How a nanobody meets a DUF2173 family protein, one mutation at a time

What is the target, and what binds it? The target is a DUF2173 family protein from unclassified Guyparkeria, and the sequence shown may be only one domain of it. The binder is a nanobody, a single antibody domain that usually meets its target through three loops, CDR1 to CDR3. Its residues are counted straight along the chain, not by an antibody numbering scheme.

Target sequence: MSDLKTLSSMPGTVAAFQFDEEGRFEDAVITDDVVIDRDTLDLLGHLCVANMAIGAMQARGWEGMSDVKGFYPVQGFTFVGLDWSAVSRGHQGVVLSNDKADFDAAYKALAG

Starting design: EVQLVESGGGLVQAGGSLRLSCVASGISLKNSGLAWYRQPPGNERDWVATIYDENTIYADSVKGRFTVSRDNAKNTLYLQMNSLEPEDTATYYCWDNTYDIWGQGTLVTVSS

This is the structural model for those sequences.
Amino acid sequence: MSDLKTLSSMPGTVAAFQFDEEGRFEDAVITDDVVIDRDTLDLLGHLCVANMAIGAMQARGWEGMSDVKGFYPVQGFTFVGLDWSAVSRGHQGVVLSNDKADFDAAYKALAG
Amino acid sequence: EVQLVESGGGLVQAGGSLRLSCVASGISLKNSGLAWYRQPPGNERDWVATIYDENTIYADSVKGRFTVSRDNAKNTLYLQMNSLEPEDTATYYCWDNTYDIWGQGTLVTVSS
Repeated sequence: MSDLKTLSSMPGTVAAFQFDEEGRFEDAVITDDVVIDRDTLDLLGHLCVANMAIGAMQARGWEGMSDVKGFYPVQGFTFVGLDWSAVSRGHQGVVLSNDKADFDAAYKALAG
Repeated sequence: EVQLVESGGGLVQAGGSLRLSCVASGISLKNSGLAWYRQPPGNERDWVATIYDENTIYADSVKGRFTVSRDNAKNTLYLQMNSLEPEDTATYYCWDNTYDIWGQGTLVTVSS
């Protein structure tokens, strides 16, 4: 897992956060608390775990149907909202401002 | 005035090493998140590594070959590049998170 303060210094990052296997909030560095707070990050952690589980099921199904490898295991996902986005890999995520974010850098840094 | 100046680029054979420097003036790099980016010829700028305090995160493509460090006394960020490959050819830029400023870049060319 990457250091949360280092993650939060990536372009456009308003929060870097960590959650447990069930999606419960563990820790965060929040750089703009007008945009997001810890209660919202807890909900987002639960969303991340739920979506990864659904994604894993779908990825296995796609490989079975298509006979093409590479969908499973699911590595992570990105929610792209109107103004804000979230990127998650493993048990970490970042919340990004869409106008300042470098999505590729954020995704790669979570694997770091 | 505030600026970042990269140096140390040049031509090197594959397998070789270079050390890049990024000297800040008008600002202190202490307590900033700092990053290296690179822009291969004709391509978009790619994130390479980020450092905050003593913690570092690297892109997978450079992990194990590149090391980021800084010297707060010299107000300088470094990138040690080892085992260079032709794919590392790019203009390398440093970036300071606190002030959202970039250096002008230093060209690294890796010949086969």

How does the starting design sit? In the model it covers a patch built from the target's first residues, Ser2 to Pro11, together with Asp102 and the helix residues Ala105, Lys108 and Ala109. From the binder's framework, Tyr37 hydrogen-bonds to target Asp102, and Trp47 lies over Met10, Ala105, Lys108 and Ala109. From CDR2, Thr50 meets Thr6 and Met10, Tyr52 covers Lys5 and Thr6, Asn55 sits against Asp3, and Ile57 nestles among Ser2, Thr6, Leu7 and Ala109. From CDR3, Trp95 rests on Pro11, and the side chain of Asn97 hydrogen-bonds to the backbone of Ser9.

How far can all this be trusted? Every structure and every outcome described here is computed, not measured, and whether any of these designs really binds is unknown. Each design is compared with the reference, meaning the best design so far, which at first is the starting design.

What happens with Asn97 to Thr, in CDR3? This mutation is predicted to diminish binding greatly, so the reference stays as it is. In the reference, Asn97 touches target Ser9 and hydrogen-bonds to its backbone. With Thr97 the model gives no placement reliable enough to read. Threonine is also polar but is smaller and lacks asparagine's amide group, which may be what Ser9 needs here.

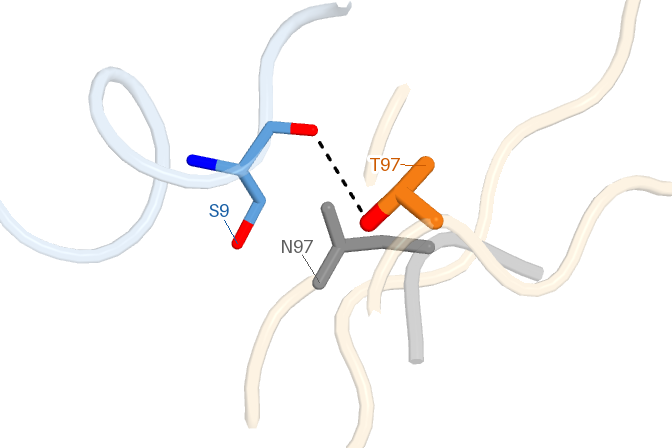
Asn97 to Thr, with the old side chain in gray, the new one in orange and target residue Ser9 in blue. In every panel, a dashed line is a polar contact in that particular model; the text follows the consensus of the predictions, so the two can differ.

What does Ile57 to Leu do, near the end of CDR2? Predicted affinity decreases, though less drastically than with the previous mutation, and the reference is kept. Ile57 sits among target residues Ser2, Thr6, Leu7 and Ala109. Leucine is just as greasy and has the same number of atoms, but it branches differently, so the likely problem is shape. The new contacts cannot be read with confidence.

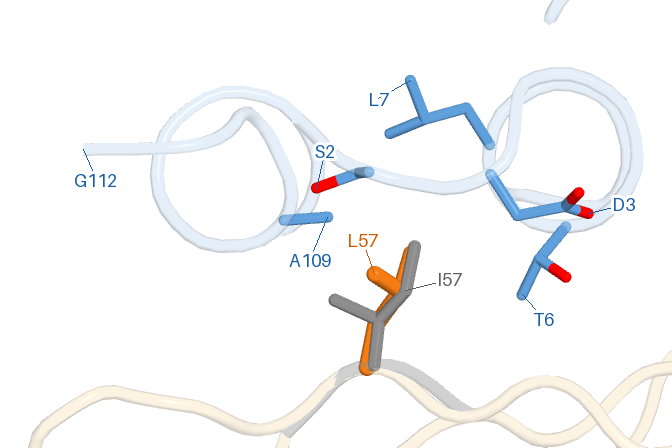
Ile57 to Leu beside target residues Ser2, Asp3, Thr6, Leu7, Ala109 and Gly112.

And Asn55 to Val, also in CDR2? The modelled interface deteriorates badly, and the reference does not change. Asn55 lies against Asp3, a negatively charged target residue. Valine is nonpolar and probably makes a poor neighbor for that charge. Where Val55 ends up is uncertain.

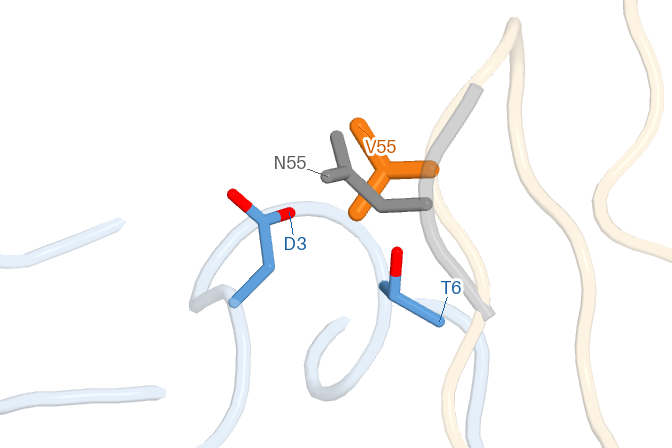
Asn55 to Val beside target residues Asp3 and Thr6.

What if two positions change at once, Tyr52 to Asp in CDR2 and Trp95 to Thr in CDR3? The pair is predicted to diminish binding by a wide margin, leaving the reference in place. Tyr52 covers target Lys5 and Thr6, while Trp95 rests on Pro11. Both mutations swap a large aromatic ring for a small side chain, so lost contact surface is a plausible cause. The design cannot show which loss matters more.

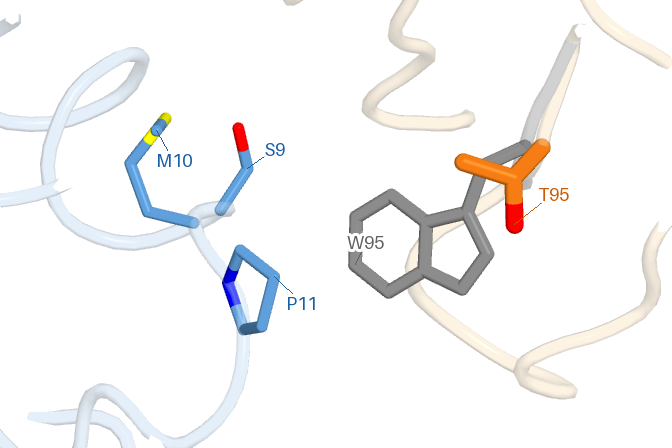
Trp95 to Thr, laid onto the earlier design's pose, beside target residues Ser9, Met10 and Pro11.

How does a design with Gly33 to Asp in CDR1 and Tyr52 to Glu in CDR2 fare? Predicted affinity decreases steeply, and the reference stands. Gly33 only grazes target Ser9, whereas Tyr52 covers Lys5 and Thr6. Glutamate could in principle attract positively charged Lys5, yet any such gain does not rescue the design. The two mutations came together, so the blame cannot be divided.

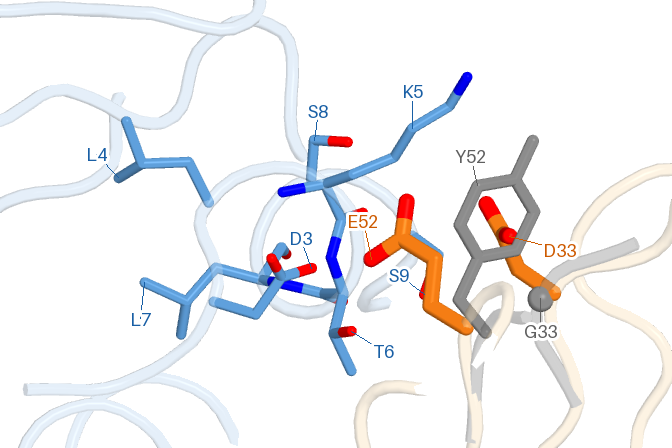
Tyr52 to Glu and Gly33 to Asp, laid onto the earlier design's pose, beside target residues Asp3 to Ser9.

What does Tyr52 to Asn do by itself? The modelled interface deteriorates severely, and the reference remains. Here the loss belongs to position 52 alone. Asparagine is polar but much smaller than tyrosine, so it probably covers Lys5 and Thr6 less well. The model is too unsure of the new arrangement to confirm this.

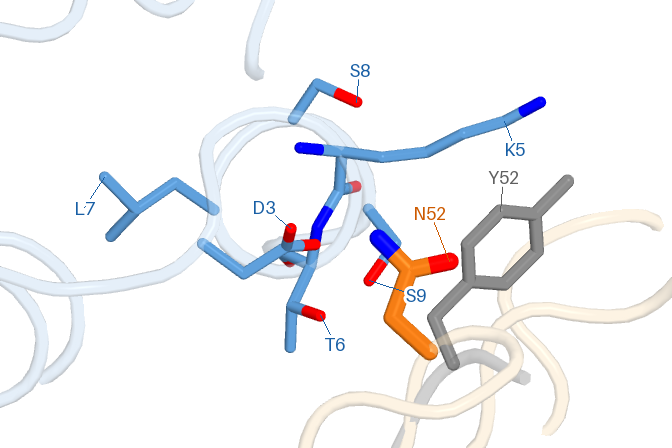
Tyr52 to Asn, laid onto the earlier design's pose, beside target residues Asp3, Lys5, Thr6, Leu7, Ser8 and Ser9.

Can CDR2 take Ile57 to Tyr together with Tyr58 to Lys? This double mutation is predicted to diminish binding strongly, and the reference is unchanged. Ile57 fits among Ser2, Thr6, Leu7 and Ala109 of the target, while Tyr58 has no lasting contact there. A tyrosine at 57 is bulkier and may be too large for that space, but the lysine at 58 could also contribute.

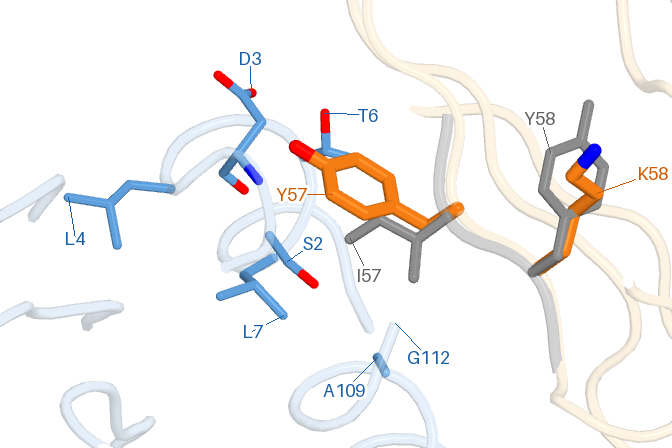
Ile57 to Tyr and Tyr58 to Lys, laid onto the earlier design's pose, beside target residues Ser2, Asp3, Leu4, Thr6, Leu7, Ala109 and Gly112.

What follows from Thr50 to Met, at the start of CDR2? Predicted affinity increases, and this design becomes the new reference. Thr50 already touches target Thr6 and Met10; Met50 keeps both and adds Ser9. The longer, nonpolar side chain likely offers more surface to this part of the target, including the equally greasy Met10.

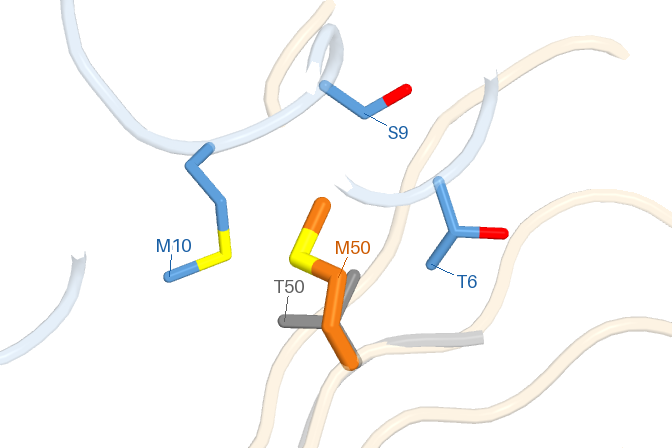
Thr50 to Met beside target residues Thr6, Ser9 and Met10.

With Met50 in place, what does Tyr52 to Arg do? The modelled interface improves, and the reference now carries both Met50 and Arg52. Arg52 still covers target Lys5 and Thr6, and it gains a hydrogen bond to Ser9. It also brings a positive charge near the positive Lys5, normally a drawback. That cost may be offset by the new hydrogen bond and by the binder's own Asp53, which now forms a salt bridge with Lys5. Arginine is also long, unlike the shorter replacements tried here before.

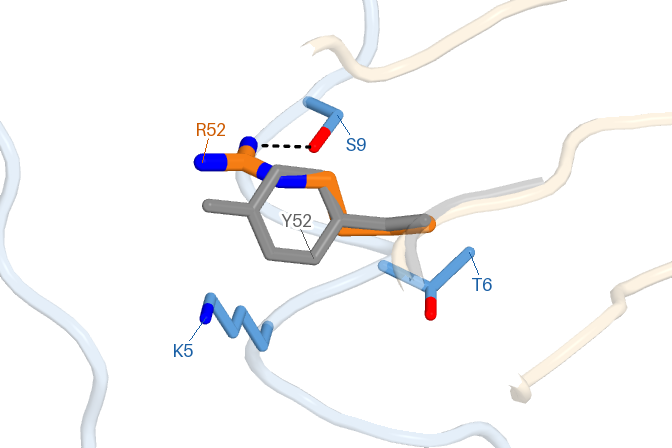
Tyr52 to Arg beside target residues Lys5, Thr6 and Ser9.

What about Lys30 to Ile in CDR1 combined with Ile51 to Glu in CDR2? The pair is predicted to diminish binding sharply, so the reference holds. Lys30 has no steady contact with the target, and Ile51 makes only a marginal one with Thr6. The contacts therefore do not explain so large a drop, nor do they say which mutation causes it.

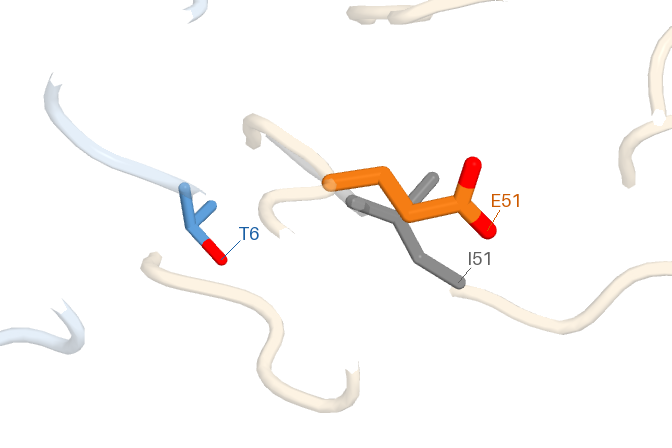
Ile51 to Glu, laid onto the earlier design's pose, beside target residue Thr6.

And Ile51 to Val with Asn55 to Arg, both in CDR2? Predicted affinity decreases heavily, and the reference is retained. Ile51 is at the edge of contact with target Thr6, while Asn55 lies against Asp3. Arginine's positive charge might be expected to suit negative Asp3, but it is far larger than asparagine and may not fit. Since Val51 came along with it, this remains a guess.

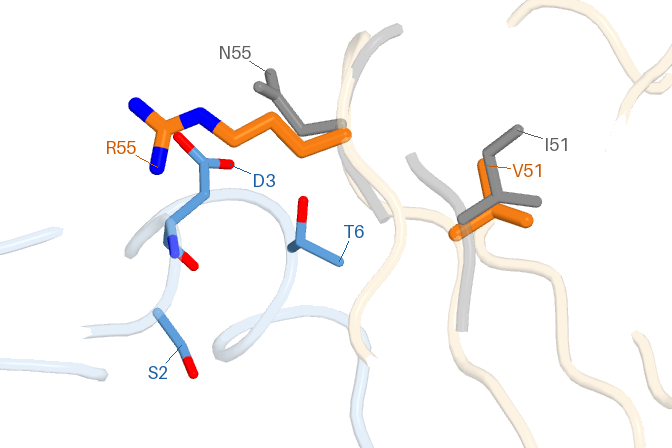
Asn55 to Arg and Ile51 to Val, laid onto the earlier design's pose, beside target residues Ser2, Asp3 and Thr6.

Does Ile57 to Leu behave differently when joined by Ser32 to His in CDR1? The modelled interface deteriorates greatly, and the reference stays put. Ser32 has no steady target contact, while Ile57 again sits among Ser2, Thr6, Leu7 and Ala109. The result agrees with the earlier leucine design, where shape seemed to be the problem. What His32 adds cannot be separated out.

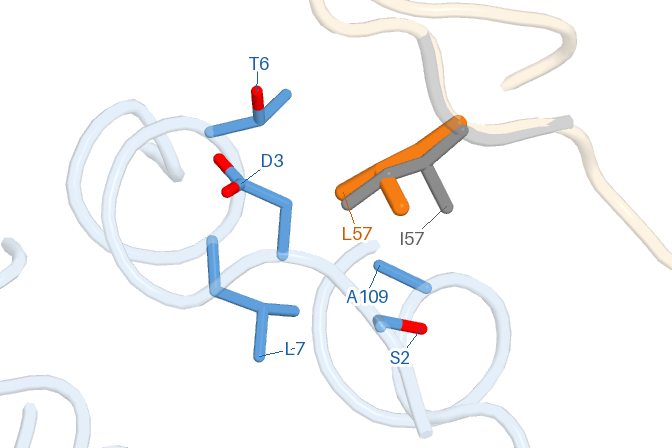
Ile57 to Leu beside target residues Ser2, Asp3, Thr6, Leu7 and Ala109.

What does Ile51 to Glu do without any partner? It is predicted to diminish binding by a large amount, and the reference is kept. This isolates the mutation: in this reference, Glu51 alone is enough to do the damage. Ile51 has only a slight contact with target Thr6, so the contacts give little reason for the size of the effect.

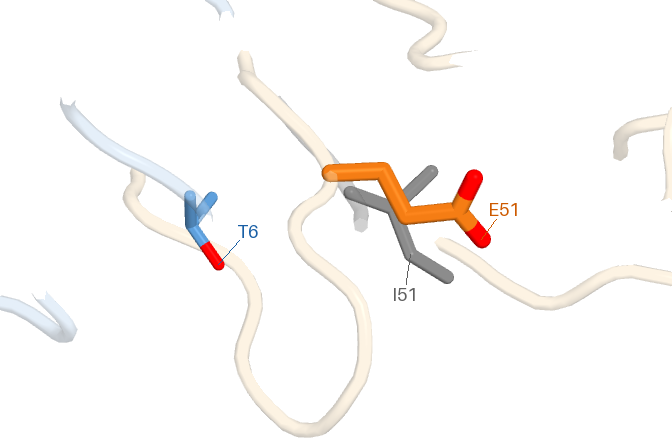
Ile51 to Glu, laid onto the earlier design's pose, beside target residue Thr6.

And Gly33 to Asn, in CDR1? Predicted affinity decreases markedly, with no change to the reference. Glycine has no side chain, and Gly33 lies close enough to target Ser9 to graze it. Any larger residue needs room there, and crowding is a reasonable inference, although the model does not settle on a clear position for Asn33.

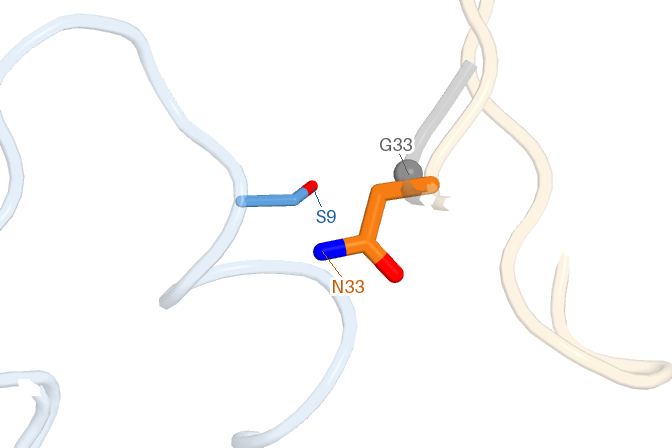
Gly33 to Asn beside target residue Ser9.

What if Ile51 to Glu is paired with Trp95 to Leu in CDR3? The modelled interface deteriorates profoundly, and the reference survives. Trp95 rests on target Pro11, and leucine is nonpolar too but smaller and without the aromatic ring. Because Glu51 is already harmful alone in this reference, the design says little about Leu95 itself.

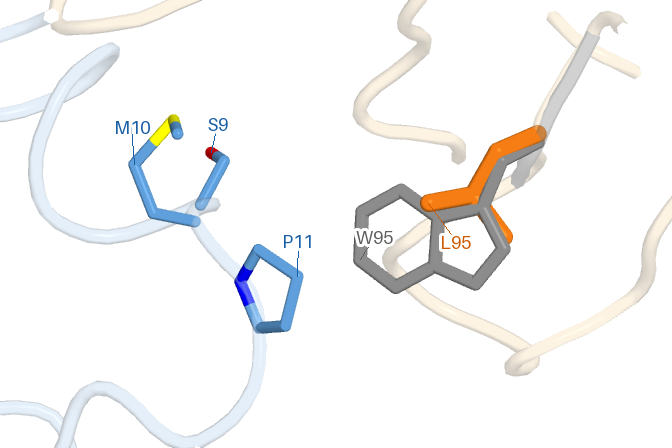
Trp95 to Leu, laid onto the earlier design's pose, beside target residues Ser9, Met10 and Pro11.

What happens on returning Met50 to Thr, now that Arg52 is present? This is predicted to diminish binding greatly, so the reference keeps Met50. The contacts are readable this time: Thr50 still meets target Thr6 and Met10 but loses Ser9. That mirrors the earlier swap in the other direction and supports the idea that the longer side chain is useful here.

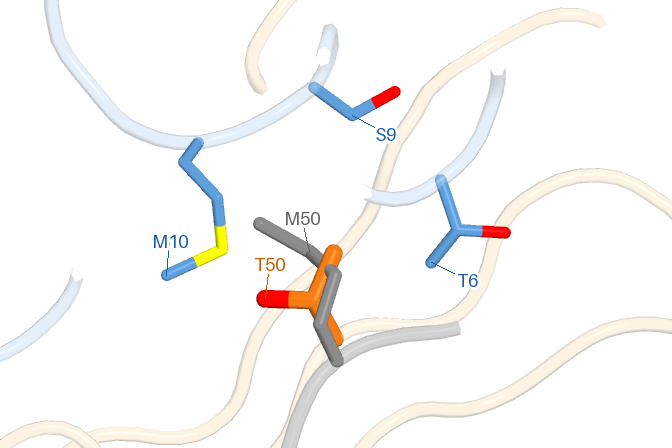
Met50 to Thr beside target residues Thr6, Ser9 and Met10.

How does Ile51 to Glu fare when combined with Thr98 to Glu in CDR3? Predicted affinity increases, and the reference now carries Met50, Glu51, Arg52 and Glu98. Glu51 still has only a faint contact with target Thr6, and position 98 has no steady contact before or after. Asp53 does settle closer against Lys5, but this hardly explains the whole gain. In this background Glu51 helps only in the company of Glu98; Glu98 alone is untested.

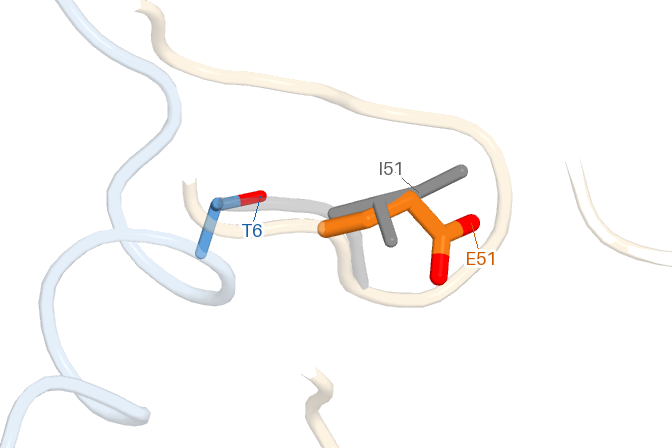
Ile51 to Glu beside target residue Thr6.

What does Asp53 to Trp do, in CDR2? The modelled interface deteriorates drastically, and the reference is not replaced. Asp53 touches target Lys5 and forms a salt bridge with it. Tryptophan is large and carries no charge, so it cannot replace that salt bridge, which is the likeliest reason for the loss.

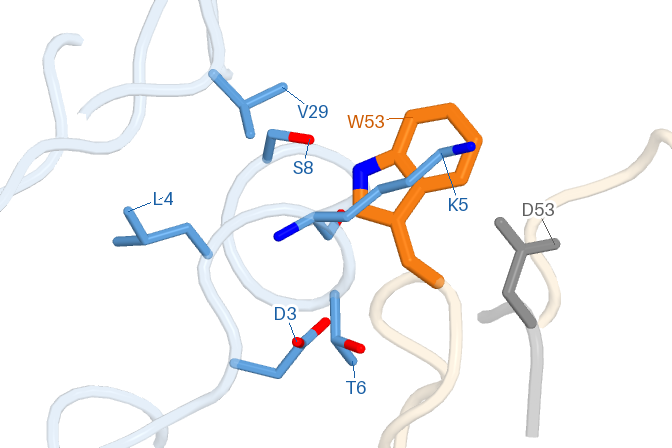
Asp53 to Trp, laid onto the earlier design's pose, beside target residues Asp3, Leu4, Lys5, Thr6, Ser8 and Val29.

Which design is best in the end? It is the one with four mutations from the start: Thr50 to Met, Ile51 to Glu, Tyr52 to Arg and Thr98 to Glu. Its predicted affinity is far higher than the starting design's, and its modelled interface is a confident one. The original framework, CDR2 and CDR3 contacts persist around the new ones, and the binder's unchanged Asp46 is now seen in a salt bridge with target Lys108, which no single mutation can be credited with.

Final design: EVQLVESGGGLVQAGGSLRLSCVASGISLKNSGLAWYRQPPGNERDWVAMERDENTIYADSVKGRFTVSRDNAKNTLYLQMNSLEPEDTATYYCWDNEYDIWGQGTLVTVSS

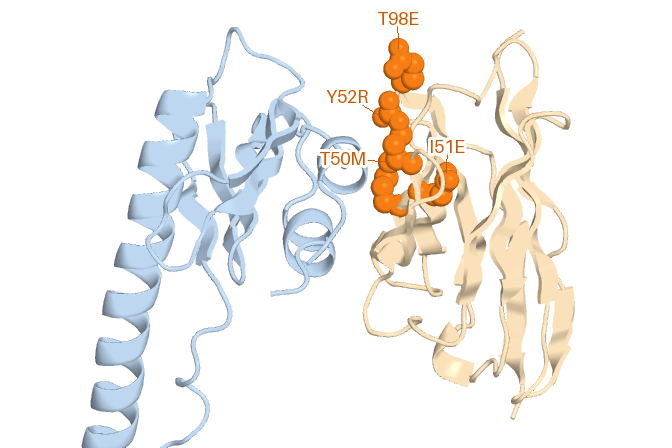
The whole final complex, with the target in pale blue, the binder in pale orange and the side chains that differ from the start as orange spheres.

What, then, does this target want from a binder? The predictions favor a CDR2 that does most of the work along the target's first residues. At 50 they favor a long, nonpolar side chain such as methionine, reaching Thr6, Ser9 and Met10. At 52 they favor length with hydrogen-bonding ability: arginine does better than tyrosine, asparagine does much worse, and aspartate and glutamate fail in designs that also carried another mutation. At 53 they favor a negative charge to pair with Lys5, and at 57 isoleucine, since leucine alone is worse and tyrosine fails alongside a second mutation.

Which other positions deserve care? Asparagine is favored at 97, facing Ser9, and at 55, beside Asp3, where valine fails alone and arginine fails in a pair. Glycine is favored at 33, where a side chain seems unwelcome. Trp95 on Pro11 is probably worth keeping, though it was never changed alone. Tyr37 and Trp47 hold steady contacts with the target but were never tested.

What is best avoided? The predictions speak against trimming the side chain at 52, filling the space at 33, or removing the charge at 53. They also warn against judging a mutation by charge alone, since arginine does well near Lys5, or by itself alone, since Glu51 is harmful without Glu98 and helpful with it.